Biochemist: The target is a bacterial YCII-related domain-containing protein: MSETGRTNIVVMWTVGPDEVAEGDRIFASHAEFMTGHPREGEEALLSYEISKGPELSDPVDPNSSPTGNTIFVLHEIYQGPAGVPEHWRLAIQDWVDLPAFMEWSKRNKVSTLHDGVVVQSLW

The starting antibody Fv, numbered sequentially along each chain, is: VH: EVQLVQSGAEVKKPGSSVKVSCKASGYTITSLYMHWVRQAPGQGLEWIGEIYRRAGQANYNQKFKDRATLTVDKSTSTAYMELSSLRSEDTAVYYCARLQLDYRGLPFIDIWGQGTLVTVSS VL: DIQMTQSPSSVSASVGDRVTITCKASQGIYKYLAWYQQKPGKSPKLLIYASTPSASGVPSRFSDSGSGTDFTLTISSLQPEDFATYFCQQDYETPYTFGGGTKVEIK

A model of the two together, with the target as the first chain:
């Protein structure tokens, strides 16, 4: 099934060792909260993944030394752009850890692709 | 249209308490992320705290932690700020302000209440 | 607590003047800074937050710059309705602190 035309959100946090446990807690909480997101219609969440791994000193050499930081990657695919504002509306309403997530994100390096349109999809 | 309407001005004696209300109108009670800020006469603004969802999920400026209590009544769309052990330096206009997130998740305050003057005099 | 040092405390200016207000944070706050306008007897009004493009209903003559610790609000051509007090606020970490304000007065 093609994902072309759907809205793609990718967010990456690079965090020091003292921030990893809080990241783990926040994303467990976020995953539980996201089970309540619509799965059908214009606002639907179609795919949700959080992955984590070490930051490497040379990003193009997988055998390079770790920096000591950890990278968290959130990857979400929505049916269309309407899913994104609905997520934030629901987060304000229901996600108990929204304030902690905002403060944690502020303390760490964050890179993001917001409103990315899927331009190629194989399956 | 969304409005925050606060309770009227109050005159209080030192050592007493005040409870300021902030009623949200023009929307369904689905957003309960509210900041409280005060402004003494001729002075700048000071953040008191924020309440998220129900009572007990509030964050306070440490300066007010032992005297301020923030609560929300969802059934009436009303947020409350109570300040106890009042002193003359607590004389200020007290504001509620609603925090929202834009489509990217960036925080902003979209509306402020009109302010409530609390005067503490002996 | 993060201190926000705002300058000048006041400025006298004429309609059409360019006005620049600065705000300095005591530590890095990335771009987590908001600017508010407040007229006498009124509540504050948001102008700009987190280096976003102009908010709906805010004139394009208001712009900001800066990141880290040093921030600037610029009014490119002052209008009669711009005579007010302006505040910065950091929203990076609690308690969310404000600058001392800058009163923009008619010359």
């Amino acid at each position: 099934m093609s994902e072309t035309g759907r809205t793609n959100i990718v967010v990456m946090w690079t965090v020091g060792p003292d921030e990893v446990a809080e990241g783990d807690r926040i994303f467990a909480s976020h995953a539980e909260f996201m089970t309540g997101h619509p799965r059908e219609g214009e606002e639907a969440l179609l795919s949700y993944e959080i992955s984590k791994g070490p930051e490497l000193s040379d990003p193009v050499d997988p055998n390079s030394s770790p920096t000591g930081n950890t990278i968290f990657v959130l990857h979400e695919i929505y049916q269309g752009p309407a899913g994104v504002p609905e997520h934030w509306r629901l987060a304000i309403q229901d996600w108990v850890d929204l304030p902690a997530f905002m403060e944690w994100s502020k303390r760490n390096k964050v890179s993001t692709l917001h409103d990315g349109v899927v331009v190629q999809s194989l399956w | 249209e969304v409005q925050l309407v606060q309770s009227g001005a109050e005159v209080k004696k030192p050592g007493s308490s005040v409870k300021v209300s902030c009623k949200a109108s023009g929307y369904t009670i689905t957003s309960l992320y509210m900041h409280w800020v005060r402004q003494a006469p001729g002075q700048g603004l000071e953040w008191i705290g924020e309440i998220y969802r129900r009572a007990g999920q509030a964050n306070y400026n440490q300066k007010f932690k032992d005297r301020a209590t923030l609560t929300v009544d969802k059934s009436t769309s009303t947020a409350y700020m109570e300040l106890s052990s009042l002193r003359s330096e607590d004389t200020a206009v007290y504001y509620c302000a609603r925090l929202q997130l834009d489509y990217r998740g960036l925080p902003f305050i979209d509306i402020w209440g009109q302010g409530t003057l609390v005067t503490v005099s002996s | 607590d993060i201190q926000m040092t705002q300058s000048p405390s006041s400025v006298s200016a004429s309609v059409g003047d360019r006005v620049t207000i600065t705000c300095k944070a005591s530590q890095g706050i990335y771009k987590y800074l908001a600017w508010y306008q407040q007229k006498p007897g009124k509540s504050p009004k948001l102008l700009i937050y987190a280096s976003t493009p102009s908010a709906s209903g805010v004139p394009s003559r208001f712009s900001d710059s800066g990141s880290g610790t040093d921030f600037t609000l610029t009014i490119s051509s002052l209008q009669p309705e711009d005579f007010a007090t302006y505040f910065c606020q950091q929203d990076y970490e609690t308690p969310y602190t404000f600058g001392g304000g800058t009163k923009v007065e008619i010359k």

Structural biologist: All the structures and binding effects here come from computation rather than measurement.

Biochemist: Is binding better with phenylalanine in place of VH Tyr52, valine in place of VH Arg54 and lysine in place of VL Tyr30?

Structural biologist: Better, yes, by prediction, so this becomes the running best. VH Phe52 gives up tyrosine's hydrogen bonds to the target backbone and some packing, but still rests against target Pro99. VH Val54 meets target Gln93, where arginine had no lasting contact. VL Lys30 hydrogen-bonds to the backbone of target Lys106 and Asn108, where tyrosine only grazed Lys106. No single mutation can take the credit.

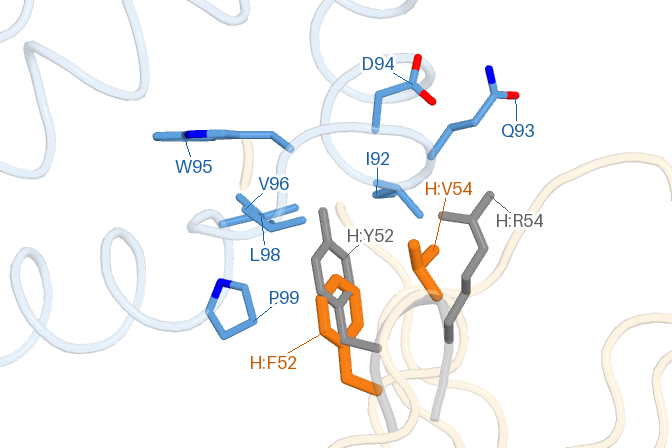
VH Phe52 and Val54 (orange) replace tyrosine and arginine (gray) near target Gln93, Trp95 and Pro99 (blue). Each close-up shows one of several predicted models, with close polar atoms joined by dashes; the discussion ignores those that don't recur across predictions.

Biochemist: Could tryptophan in place of VH Phe52, valine in place of VH Tyr103 and isoleucine in place of VH Gly105 boost binding?

Structural biologist: No, predicted binding falls sharply. VH Trp52 reaches target Leu98 and VH Ile105 meets target Trp88, but the binder shifts. VH residue 103 loses its backbone hydrogen bond to Trp88, and VH Leu101 leaves both target residues. The added bulk may disturb the fit.

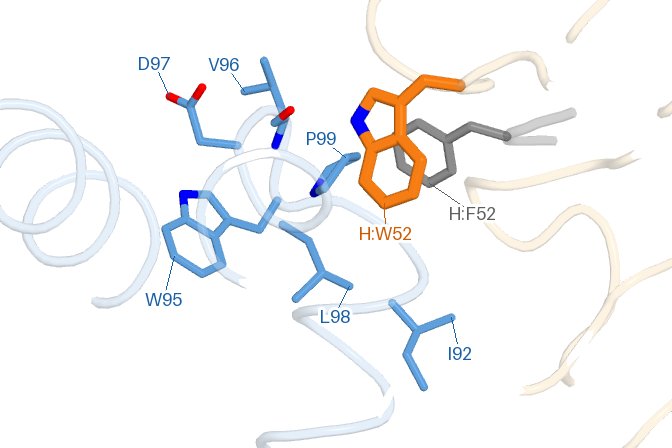
Tryptophan replaces VH Phe52 near target Leu98 and Pro99.

Biochemist: How does asparagine in place of VL Lys31 look?

Structural biologist: Unremarkable, with predicted binding about level, so lysine stays. Neither side chain engages the target consistently.

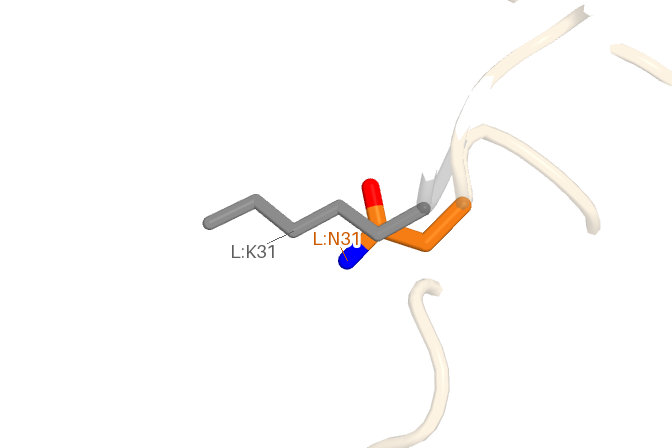
Asparagine replaces VL Lys31, with no target residue nearby.

Biochemist: Claim: methionine, tyrosine and phenylalanine in place of VH Val54, Gln100 and Tyr103, respectively, beat the running best. Agree or disagree?

Structural biologist: Disagree; the variant is predicted to bind far worse. VH Met54 trades target Gln93 for Val96, VH Tyr100 finds no stable partner, and VH Phe103 loses the backbone hydrogen bond to target Trp88. VH Tyr33 and Leu101 also part from target Pro99 and Leu98, suggesting poorer hydrophobic packing.

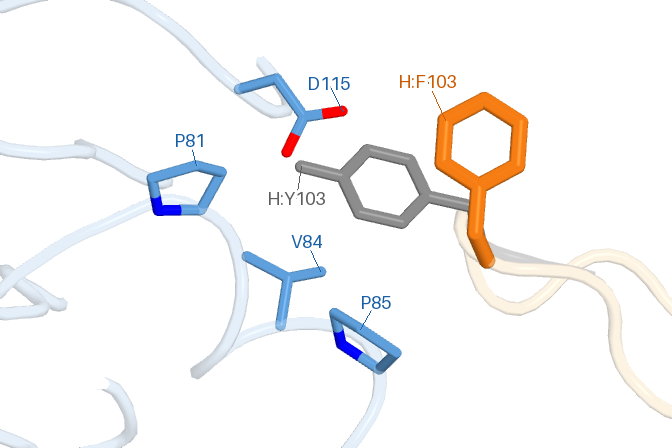
Phenylalanine replaces VH Tyr103 near target Val84, Pro85 and Asp115.

Biochemist: Is complex formation favoured or disfavoured by tyrosine in place of VH Arg104?

Structural biologist: Favoured in the prediction, and the mutation is kept. Arginine only brushes target Trp88, whereas tyrosine lies against target Asp115 and hydrogen-bonds to it. A ring carrying a hydroxyl seems to suit this spot better than a flexible positive side chain.

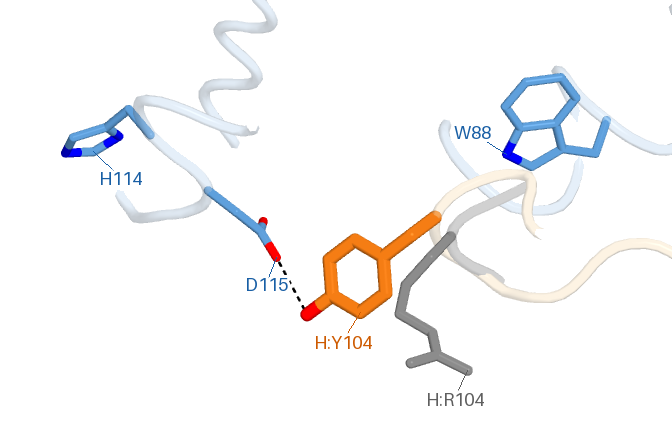
Tyrosine replaces VH Arg104 near target Trp88, His114 and Asp115.

Biochemist: Is binding better with glutamate in place of VH Tyr103, or not?

Structural biologist: It's predicted to be worse. The backbone hydrogen bond to target Trp88 survives, but the ring's packing against target Val84 and Pro85 goes. New contacts elsewhere, including VH Tyr104 with target His114, apparently don't compensate here.

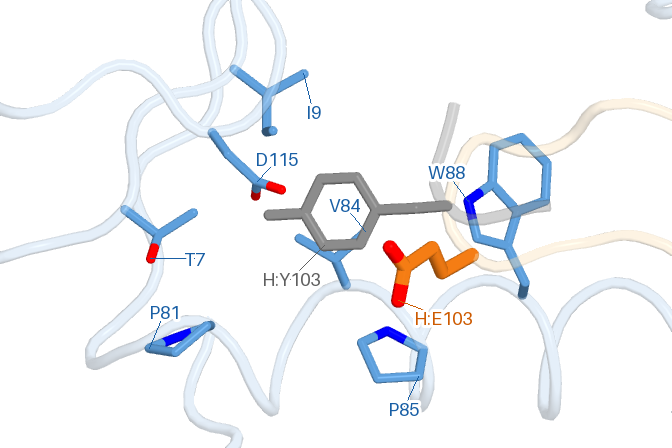
Glutamate replaces VH Tyr103 near target Val84, Pro85 and Trp88.

Biochemist: Could valine in place of VH Phe52, with asparagines in place of VL Tyr32 and Asp91, strengthen binding?

Structural biologist: No, the prediction is far worse. In the running best, VH Phe52 covers target Val96 and Pro99, while both VL residues hold target Lys106. The variant can't be placed reliably on the target, so its contacts offer no explanation.

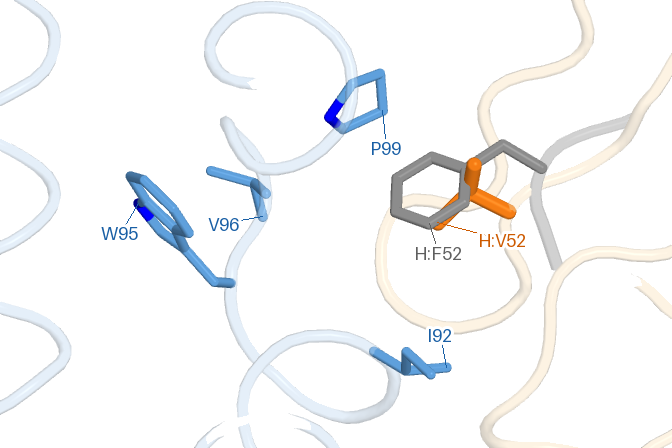
Valine replaces VH Phe52 near target Val96 and Pro99.

Biochemist: How do isoleucine, lysine and asparagine in place of VH Asp102, Tyr103 and Tyr104 look?

Structural biologist: Poor; computed binding deteriorates greatly. The two tyrosines contact target Val84, Pro85, Trp88 and Asp115 between them. Removing both may be costly, but the new binding geometry is too uncertain to tell.

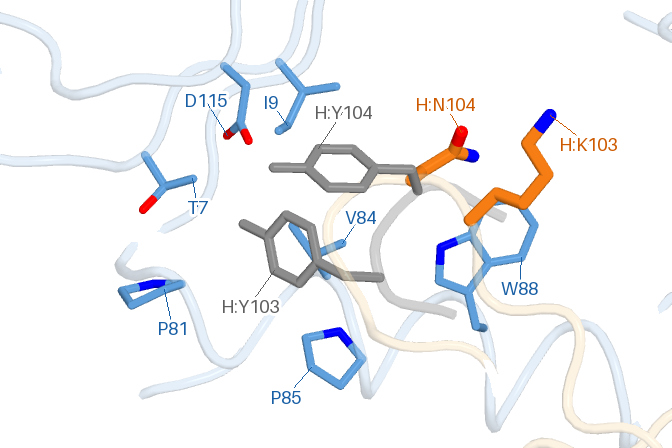
VH Lys103 and Asn104, overlaid on the earlier design's pose, replace tyrosines near target Val84, Trp88 and Asp115.

Biochemist: Claim: isoleucine in place of VH Leu101, methionine in place of VH Asp102 and glutamine in place of VL Tyr92 make a better binder. Agree?

Structural biologist: Disagree; it's expected to bind much worse. VH Leu101 nestles among target Trp88, Ile92, Leu98 and Met102, whereas isoleucine makes only glancing contacts, perhaps because it branches nearer the backbone. VH Met102 remains marginal, and VL Gln92 loses the ring's packing on target Lys106. The binder shifts, and a new salt bridge from VL Asp91 to that lysine doesn't rescue it.

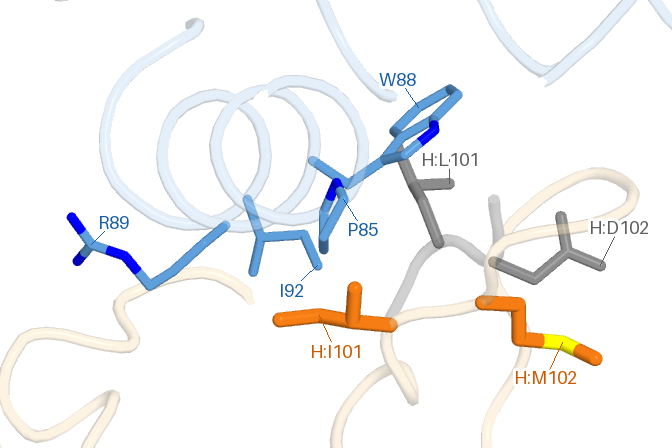
VH Ile101 and Met102 replace leucine and aspartate near target Trp88 and Ile92, with the old binder overlaid on the new pose.

Biochemist: Do alanine, asparagine and serine in place of VH Tyr33, Ala55 and Tyr103 favour or disfavour the complex?

Structural biologist: They're predicted to favour it, and all three carry forward. VH Asn55 hydrogen-bonds to the backbone of target Val96, which alanine's side chain can't do, and VH Val54 gains target Asp94, Trp95 and Pro99. The two removed rings take their packing with them, and VH Tyr104 loses its hydrogen bond to target Asp115. A closer fit of CDR-H2 plausibly outweighs such losses, though no mutation is isolated.

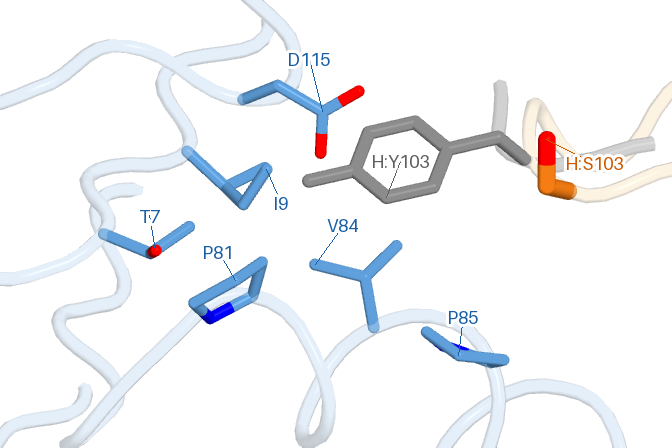
Serine replaces VH Tyr103 near target Val84 and Pro85.

Biochemist: Is binding better with aspartate in place of VH Gln100, arginine in place of VH Tyr104 and serine in place of VL Thr52?

Structural biologist: No, it's modelled as worse. VH Arg104 gives up tyrosine's contact with target His114 and only skims target Trp88, while the other two positions hardly engage the target either way. That fits the earlier preference for tyrosine, although VH Leu32 also loses target Ile92.

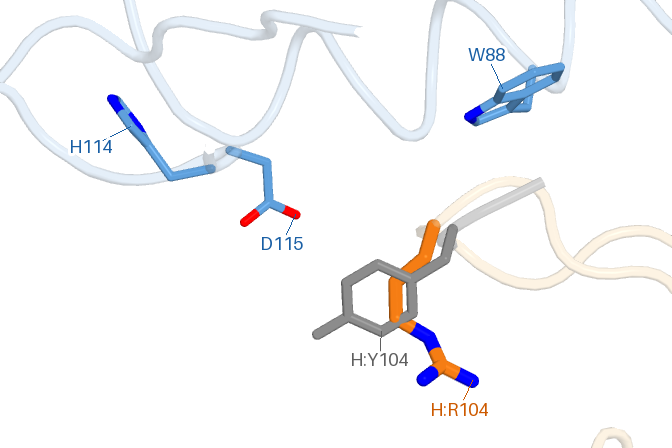
Arginine replaces VH Tyr104 near target Trp88, His114 and Asp115.

Biochemist: Could methionine, serine and tryptophan in place of VH Phe52, Asn55 and Tyr104 boost binding?

Structural biologist: No, expected binding drops steeply. VH Met52 keeps target Pro99, and VH Trp104 touches target His114 and Asp115. However, VH Ser55 loses the hydrogen bond to target Val96, VH Val54 leaves target Asp94, and VH Thr30 and Leu32 leave target Ile92. Loosening across these two binder loops may be responsible.

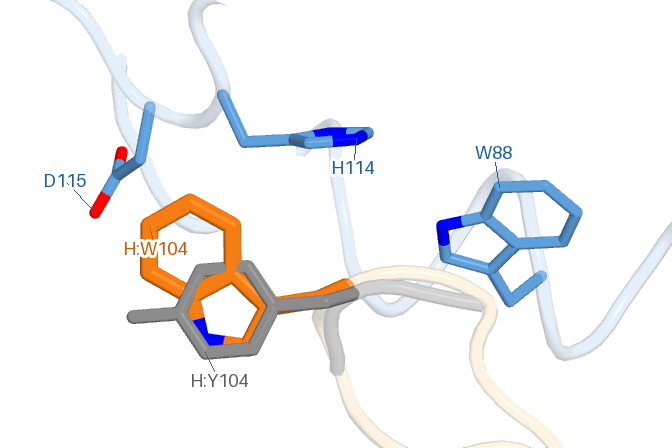
Tryptophan replaces VH Tyr104 near target His114 and Asp115.

Biochemist: How do glutamates in place of VH Ser103 and Pro107 look, with phenylalanine in place of VL Tyr92?

Structural biologist: Predicted binding is about unchanged, so the running best stands. VH Glu103 regains the backbone hydrogen bond to target Trp88, and VH Glu107 keeps target Met102 while adding a salt bridge to target Lys106. VL Phe92 still leans on that lysine but loses a backbone hydrogen bond. The cost of stripping water from the new charges may offset the gains.

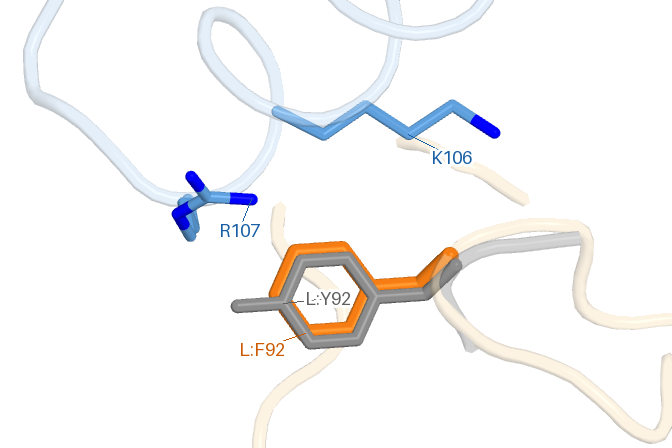
Phenylalanine replaces VL Tyr92 near target Lys106 and Arg107.

Biochemist: Claim: tryptophans in place of VH Phe52 and Val54, with valine in place of VH Gly105, improve binding. Agree or disagree?

Structural biologist: Disagree; predicted binding is far worse, and no dependable arrangement emerges. VH Val54 already fits against target Asp94, Trp95, Val96 and Pro99, with VH Phe52 alongside. Two tryptophans could overcrowd that patch, but that's conjecture.

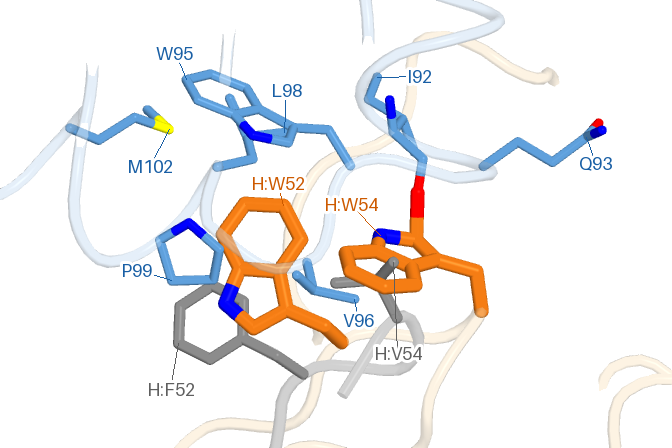
Tryptophans replace VH Phe52 and Val54 near target Trp95, Val96 and Pro99.

Biochemist: Is complex formation favoured or disfavoured by methionine in place of VH Phe108?

Structural biologist: Neither, by prediction, so phenylalanine stays. Both residues lack any sustained contact with the target.

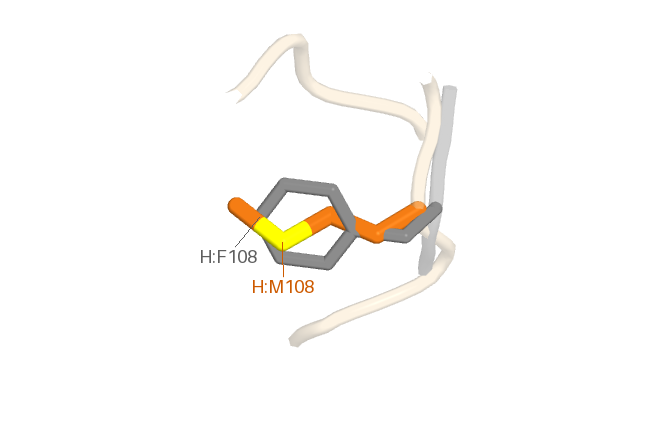
Methionine replaces VH Phe108, with no target residue nearby.

Biochemist: Which design is best overall?

Structural biologist: The one with VH Ala33, Phe52, Val54, Asn55, Ser103 and Tyr104, plus VL Lys30. Its interface is confidently modelled, and it's predicted to bind far better than the start: VH: EVQLVQSGAEVKKPGSSVKVSCKASGYTITSLAMHWVRQAPGQGLEWIGEIFRVNGQANYNQKFKDRATLTVDKSTSTAYMELSSLRSEDTAVYYCARLQLDSYGLPFIDIWGQGTLVTVSS VL: DIQMTQSPSSVSASVGDRVTITCKASQGIKKYLAWYQQKPGKSPKLLIYASTPSASGVPSRFSDSGSGTDFTLTISSLQPEDFATYFCQQDYETPYTFGGGTKVEIK

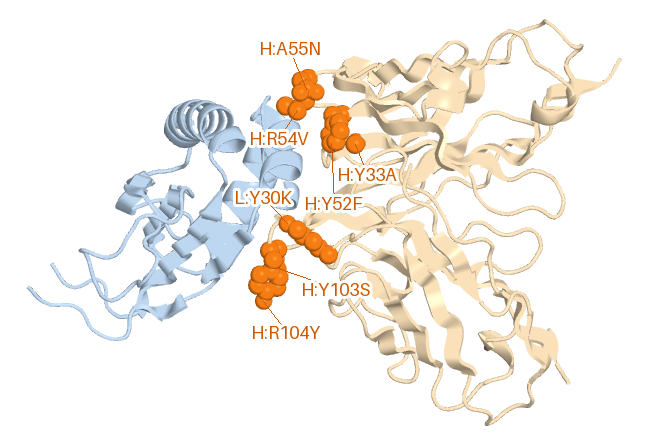
The final complex shows the target in pale blue, the binder in pale orange and the mutated side chains as orange spheres.

Biochemist: What does this target want from a binder?

Structural biologist: The predictions favour hydrophobic cover for the target's helical Trp88, Ile92, Leu98, Pro99 and Met102, supplied by VH Leu32, Phe52, Leu101 and Pro107. Around target Val96 they favour compact VH Val54 beside a hydrogen-bonding VH Asn55. Near target His114 and Asp115 they prefer tyrosine to arginine at VH 104, the only gain traced to a single mutation. Target Lys106 takes aromatic packing from VL Tyr32 and Tyr92, and hydrogen bonds from partners including VL Lys30, Asp91 and Tyr96.

They argue against replacing VH Phe52 or Leu101, or enlarging VH Val54 or Gly105, though those warnings come from combined mutations. Glutamate in place of VH Tyr103 is unfavourable alone, yet the ring is dispensable alongside other changes. An extra salt bridge to target Lys106 guarantees no predicted gain.